User: The target is a DUF1652 domain-containing protein from Pseudomonas, possibly a single domain of it, and the binder is a 78-residue minibinder.

Target sequence: MISTLELRHIIESAFLPLSCTCRVNPDGYLSVQIFDQPSGRVDLFVTGISTTELVSSSAICSLVSELRAELQAGRDNLHIKKPISMAS

Starting binder sequence: SNPKVTSVIIAAYILIILMGAGPEPDDEDLAALEAMLEKLRELYEEGSPEEQKDLQEAIDGVEEVYEEVRAKVEAQQN

This is the structural model for those sequences.
């Protein structure tokens, strides 16, 4: 089982050299903020990510892949926050 | 073992999977792999002998993917 601390470290490490802050709130939802450290500009900010399925390396890999795609899209178009999961 | 070291190794393997299977990598993908290598080597220097063994395996894997991604990015620029 991957702990909350490990999950945060994995995601933050996967986005180096960018500054990534990852938080899990008490109700189990993850937020990921990626920003340019010198300017403080937020390049990506996603909230409401369910952690219930983030219990394996492959699930975390899929999340990182989606975040990287959204990061690239935001850099092209000043991307606005969007939910990653469509199911509820 | 140190949870921080374990987490970075897992992140390295995630990058190996994503970069090895991904279409059309770019300079940012190269920067991510370079930063991961730098982080892994930093942890290697500070690590115990057992951590160094695991870190070396991760370093070798990321280096191999880095060379593959670099070749793809260079081909796109030509």
């Amino acid at each position: 089982m991957i702990s909350t601390l490990e999950l945060r470290h994995i995601i933050e490490s996967a986005f180096l050299p960018l500054s990534c802050t990852c938080r899990v709130n008490p109700d189990g939802y993850l937020s990921v903020q990626i920003f340019d450290q010198p300017s403080g500009r937020v390049d990506l900010f996603v909230t409401g990510i369910s952690t219930t399925e983030l219990v394996s390396s492959s699930a975390i890999c899929s999340l990182v892949s989606e975040l990287r795609a959204e990061l690239q899209a935001g850099r092209d178009n000043l991307h606005i926050k969007k939910p990653i999961s469509m199911a509820s | 073992s140190n949870p921080k070291v374990t987490s970075v190794i897992i992140a390295a393997y995630i990058l190996i999977i994503l970069m090895g299977a991904g279409p059309e990598p770019d300079d940012e993908d190269l920067a991510a792999l370079e930063a991961m290598l730098e982080k892994l080597r930093e942890l290697y220097e500070e690590g115990s002998p057992e951590e160094q063994k695991d870190l070396q395996e991760a370093i070798d894997g990321v280096e191999e993917v880095y060379e593959e991604v670099r070749a793809k990015v260079e081909a796109q620029q030509n």

What is the site like?

Reply: It is mostly helical and largely nonpolar. The binder's first helix lies across target H9, I10, S13 and A14 and continues over I60, C61, V64 and S65. Its second helix covers the target's loop residues L16 and P17 and forms salt bridges with target R68 and R75. All structures and binding effects here are computed predictions, not measurements.

User: What does V8H do to the binder?

Reply: It scores far below the parent sequence, meaning the best design so far, which stays unchanged. Binder V8, in the first helix, only grazes target S13. The histidine variant cannot be placed reliably, so a poor fit for the polar ring is only an inference.

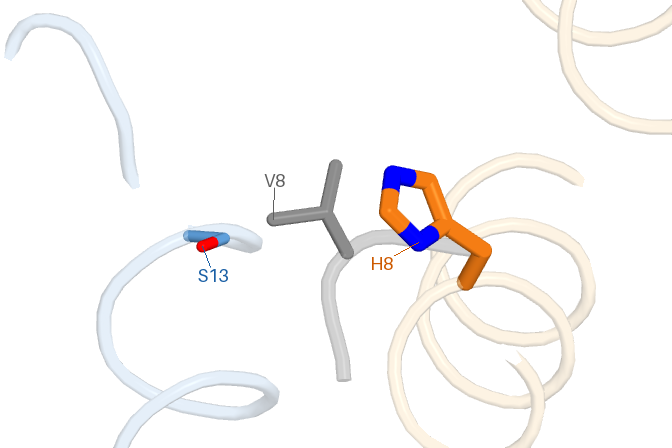
Binder mutation V8H beside target S13, with the old side chain in gray, the new one in orange and the target's residues in blue. These views use one predicted model apiece and draw its polar contacts as dashes; the discussion ignores those that don't recur across predictions.

User: How about L18W/D29Q/A32Y?

Reply: This variant is predicted to bind far worse. In the parent sequence, binder L18 rests against target C61, V64 and S65, while second-helix D29 pairs with target R68 and binder A32 skims the target loop. No dependable pose emerges. Two large aromatics may crowd the interface, and glutamine removes a charge, but their effects cannot be separated.

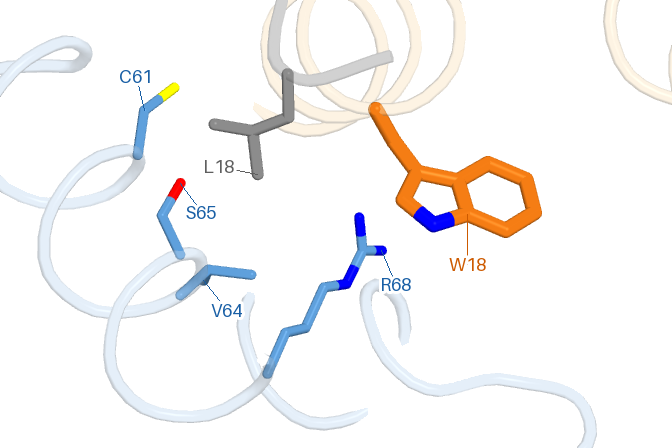
Binder mutation L18W with target C61, V64, S65 and R68.

User: And I14M?

Reply: The predicted effect is negative. Binder I14, in the first helix, nestles against target I60, C61 and V64. The methionine variant's placement is uncertain; perhaps this nonpolar patch suits a compact, branched side chain better than a long, flexible one.

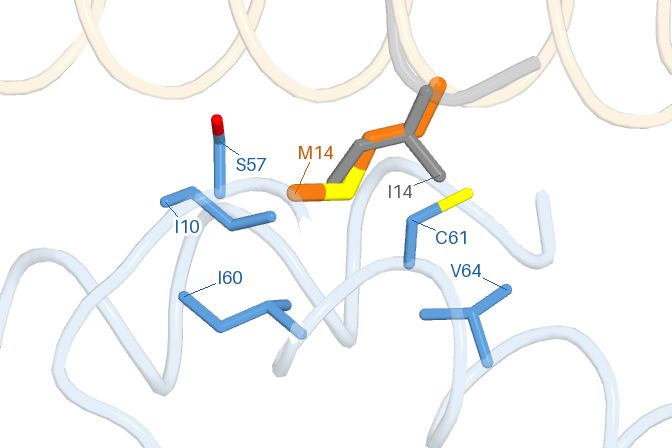
Binder mutation I14M among target I10, S57, I60, C61 and V64.

User: What happens with A11T?

Reply: It is predicted to be severely damaging. The methyl group of binder A11 fits against target I10, S13 and A14. Threonine adds a branch and a hydroxyl where there is probably little room, though no trustworthy pose confirms a clash.

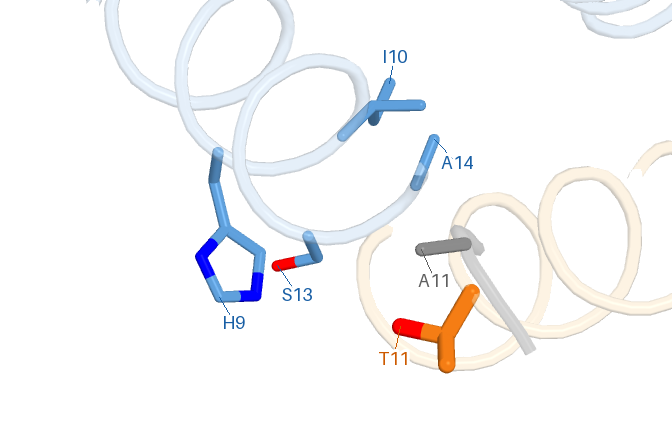
Binder mutation A11T with target H9, I10, S13 and A14.

User: How does I17E fare?

Reply: It is predicted to bind better and becomes the parent sequence. Isoleucine and glutamate both lean on target C61 from the binder's first helix, so the contacts do not explain the gain. A partly exposed position might simply suit a charged side chain.

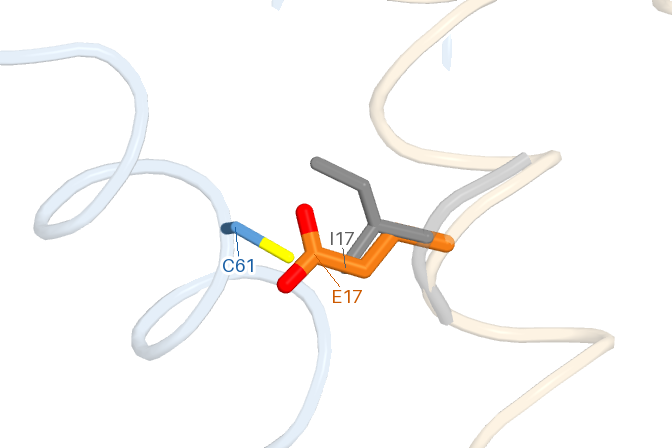
Binder mutation I17E beside target C61.

User: What about V8F?

Reply: This variant scores below the parent sequence. Phenylalanine presses on target S13, which valine only brushed, so closer contact need not help. The small, polar serine may be a poor partner for an aromatic ring.

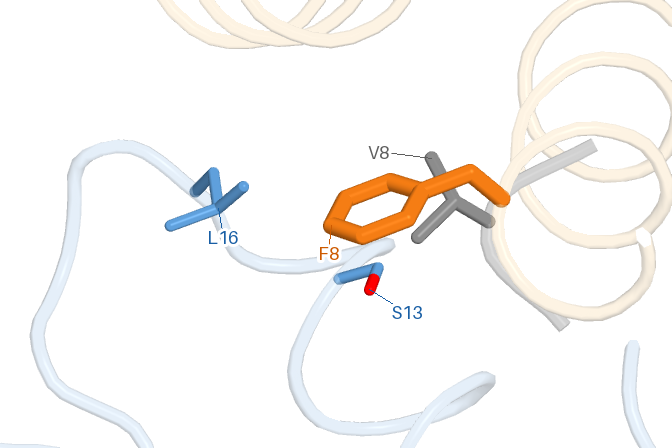
Binder mutation V8F with target S13 and L16.

User: What is the effect of A35I?

Reply: The variant is expected to be a much weaker binder. Binder A35, in the second helix, sits against target L16 and P17. Isoleucine leaves the complex without a reliable arrangement, plausibly because its bulk holds the helix away from that loop.

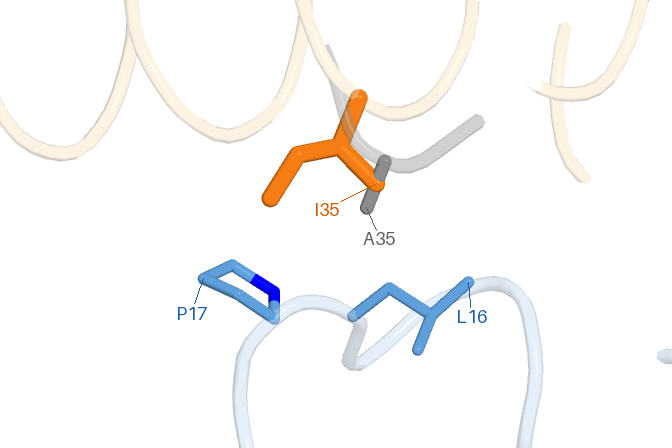
Binder mutation A35I beside target L16 and P17.

User: And A11L?

Reply: The predicted effect is strongly negative. Alanine's close fit with target I10, S13 and A14 gives way to an uncertain pose. Since polar threonine and nonpolar leucine both fare badly, size is the likely limit here.

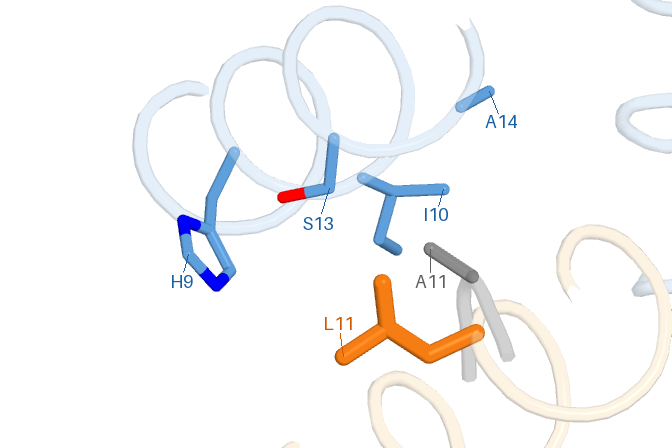
Binder mutation A11L with target H9, I10, S13 and A14.

User: How does K4E/S7A/E28L compare?

Reply: It is predicted to be tolerated, with no clear gain, so the parent sequence stays. In the first helix, binder position 4 loses contact with target H9. Binder S7 touches target H9 and I10 and hydrogen-bonds to the backbone of target E6; alanine keeps only the H9 contact. In the second helix, position 28 trades a salt bridge with target R75 for nonpolar contact with target L18 and L71. These changes may be individually minor or may offset one another.

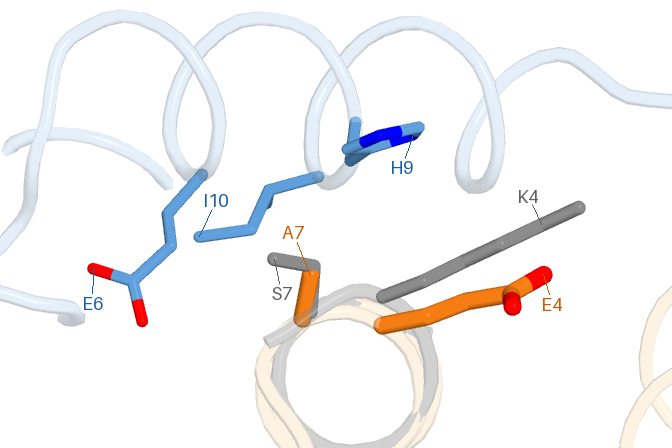
Binder mutations S7A and K4E with target E6, H9 and I10.

User: What about S7K/L15D/D29W?

Reply: It scores far below the parent sequence. No pose is convincing, but the chemistry suggests possible causes. Lysine is much longer than the serine beside target E6, H9 and I10. Aspartate puts a charge where first-helix L15 lightly meets target A14 and R68, and tryptophan cannot keep binder D29's salt bridge to that arginine. None can be singled out.

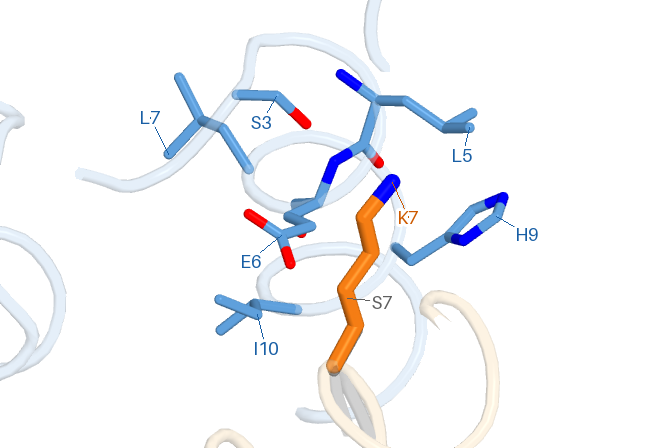
Binder mutation S7K, with the variant laid onto the earlier design's pose, near target E6, H9 and I10.

User: And S7Y/D26M/E28A?

Reply: This combination is predicted to bind much worse. Tyrosine lies against target E6, H9 and I10 but lacks serine's hydrogen bond. Binder M26 reaches from a loop to target Q72, where aspartate had no lasting contact. Binder position 28 loses target R75, and binder M36 loses target S13. That last change hints at a shift in how the binder sits, though the responsible mutation is unclear.

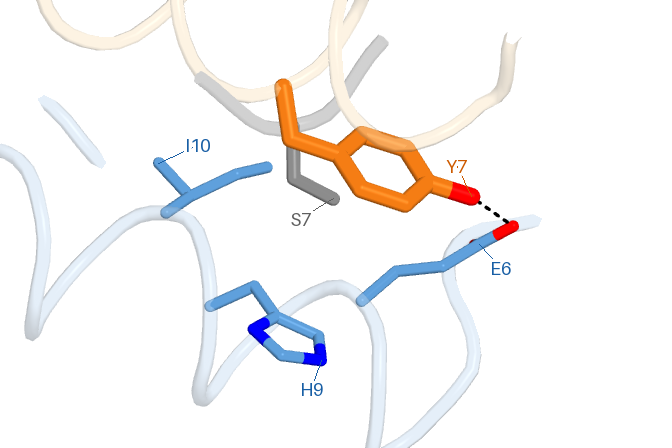
Binder mutation S7Y with target E6, H9 and I10.

User: What does I10V do?

Reply: Its predicted effect is neutral, and it is not carried forward. Either side chain at this first-helix position contacts the target's own I10, so isoleucine's extra carbon appears dispensable.

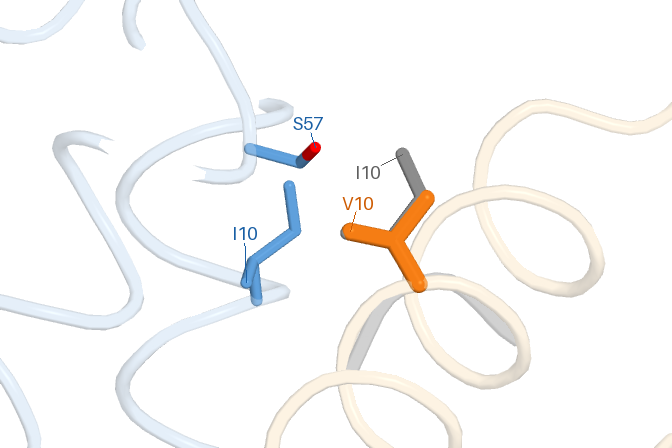
Binder mutation I10V with target I10 and S57.

User: How about A31E?

Reply: It scores about level with the parent sequence, which is retained. Like alanine, glutamate meets target P17 from the second helix. Its charged tip may be free to point toward solvent.

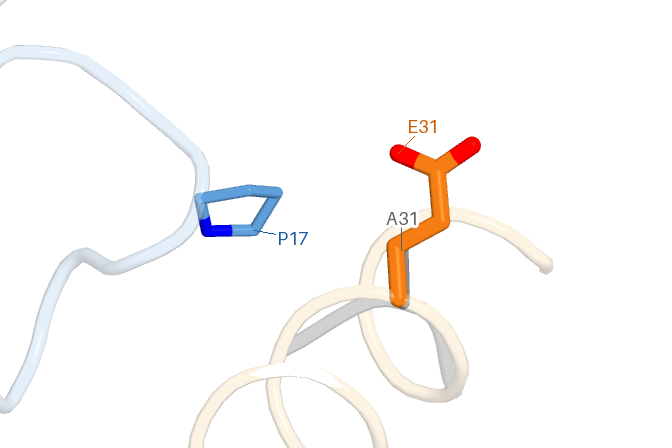
Binder mutation A31E beside target P17.

User: What happens with S7A/V8L/G20R?

Reply: The variant is predicted to bind about as well as the parent sequence and is not adopted. Binder A7 stays against target E6, H9 and I10 without the hydrogen bond, again suggesting that bond is not essential. Binder L8 grazes target S13 as valine does, and position 20, late in the first helix, makes no consistent contact either way.

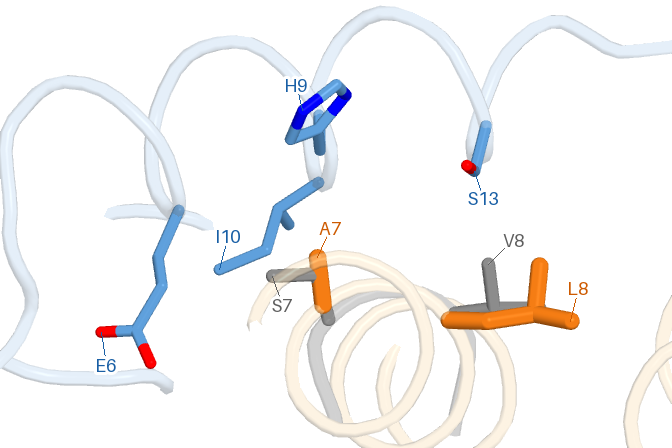
Binder mutations S7A and V8L with target E6, H9, I10 and S13.

User: And S7G?

Reply: It is predicted to be highly advantageous and joins I17E in the parent sequence. Glycine gives up serine's hydrogen bond and only skims target E6, H9 and I10. However, binder P3 now contacts target L5, and binder T6 contacts target E6. Removing the side chain probably lets the start of the helix settle closer. That fits the neutral variants containing alanine here and the poor ones containing lysine or tyrosine, although all carried other mutations.

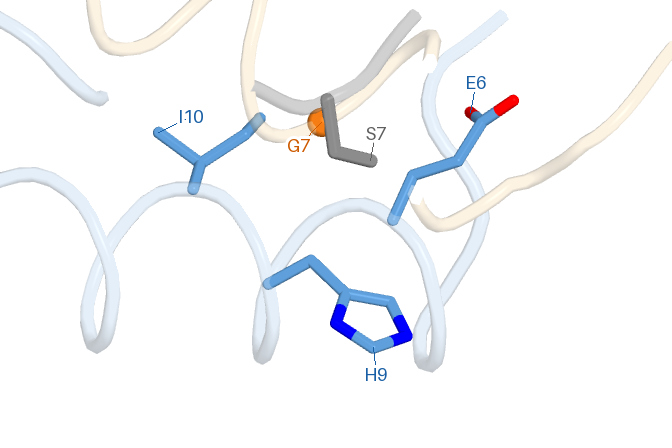
Binder mutation S7G with target E6, H9 and I10.

User: How does K4E/G22L/E28Q fare?

Reply: It is expected to be a stronger binder, and all three mutations enter the parent sequence. Binder E4 keeps lysine's contact with target H9. In the binder's loop, L22 brushes target R68, where glycine had no regular partner, and binder M19 regains contact with that arginine. Binder Q28 gives up the salt bridge to target R75. Better packing around target R68 could explain the gain, but no single mutation can take the credit.

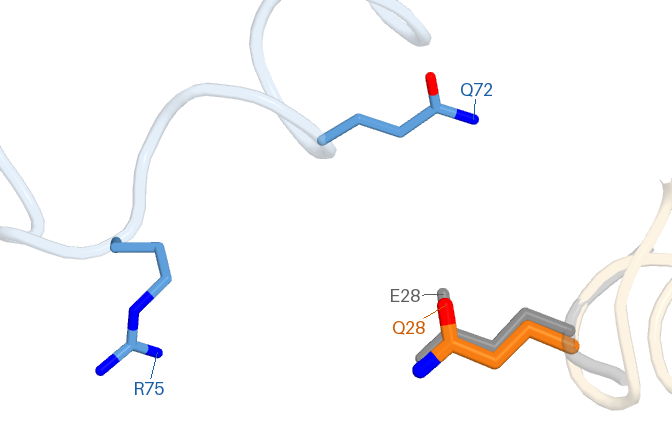
Binder mutation E28Q with target Q72 and R75.

User: What about L18V/D29Y/A31L?

Reply: This variant is predicted to be very damaging and is set aside. The shorter binder V18 loses target V64 and hardly reaches C61 and S65. Binder Y29 replaces the salt bridge to target R68 with a glancing contact, while binder L31 still rests on target P17. The lost packing and charge pairing are both plausible causes.

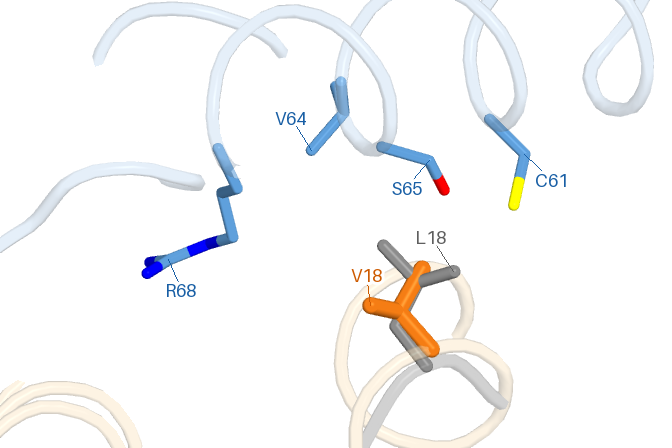
Binder mutation L18V with target C61, V64, S65 and R68.

User: Which design is best overall?

Reply: The one carrying K4E/S7G/I17E/G22L/E28Q. It is predicted to bind far better than the start, and its interface is modelled with confidence.

Final sequence: SNPEVTGVIIAAYILIELMGALPEPDDQDLAALEAMLEKLRELYEEGSPEEQKDLQEAIDGVEEVYEEVRAKVEAQQN

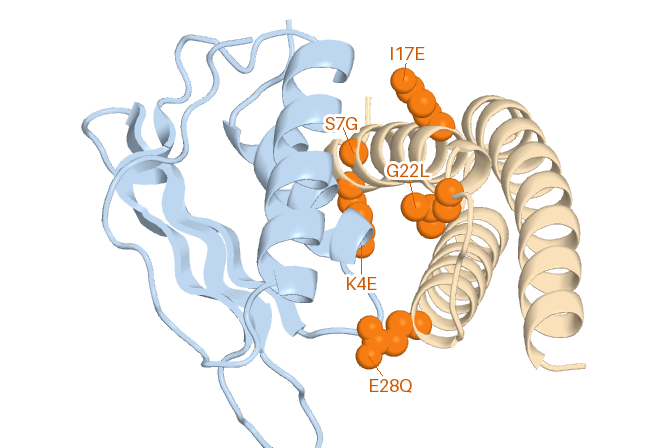
The whole final complex, with the target in pale blue, the binder in pale orange and the side chains that differ from the start as orange spheres.

User: What does this target want from a binder?

Reply: The predictions favor small residues where the binder approaches closely: glycine at 7 near target E6, H9 and I10, alanine at 11 against target I10, S13 and A14, and alanine at 35 against target L16 and P17. They also favor nonpolar binder I14 and L18 over the target patch around C61 and V64, and binder D29 opposite target R68. The evidence for binder L18 and D29 comes only from combined mutations.

Elsewhere on the binder, glutamate is preferred to isoleucine at 17, valine is tolerated at 10 and glutamate at 31, and the salt bridge from 28 appears dispensable. The predictions argue against larger side chains at 11 and 35, aromatic rings at 8, methionine at 14 and, less directly, bulk at 7.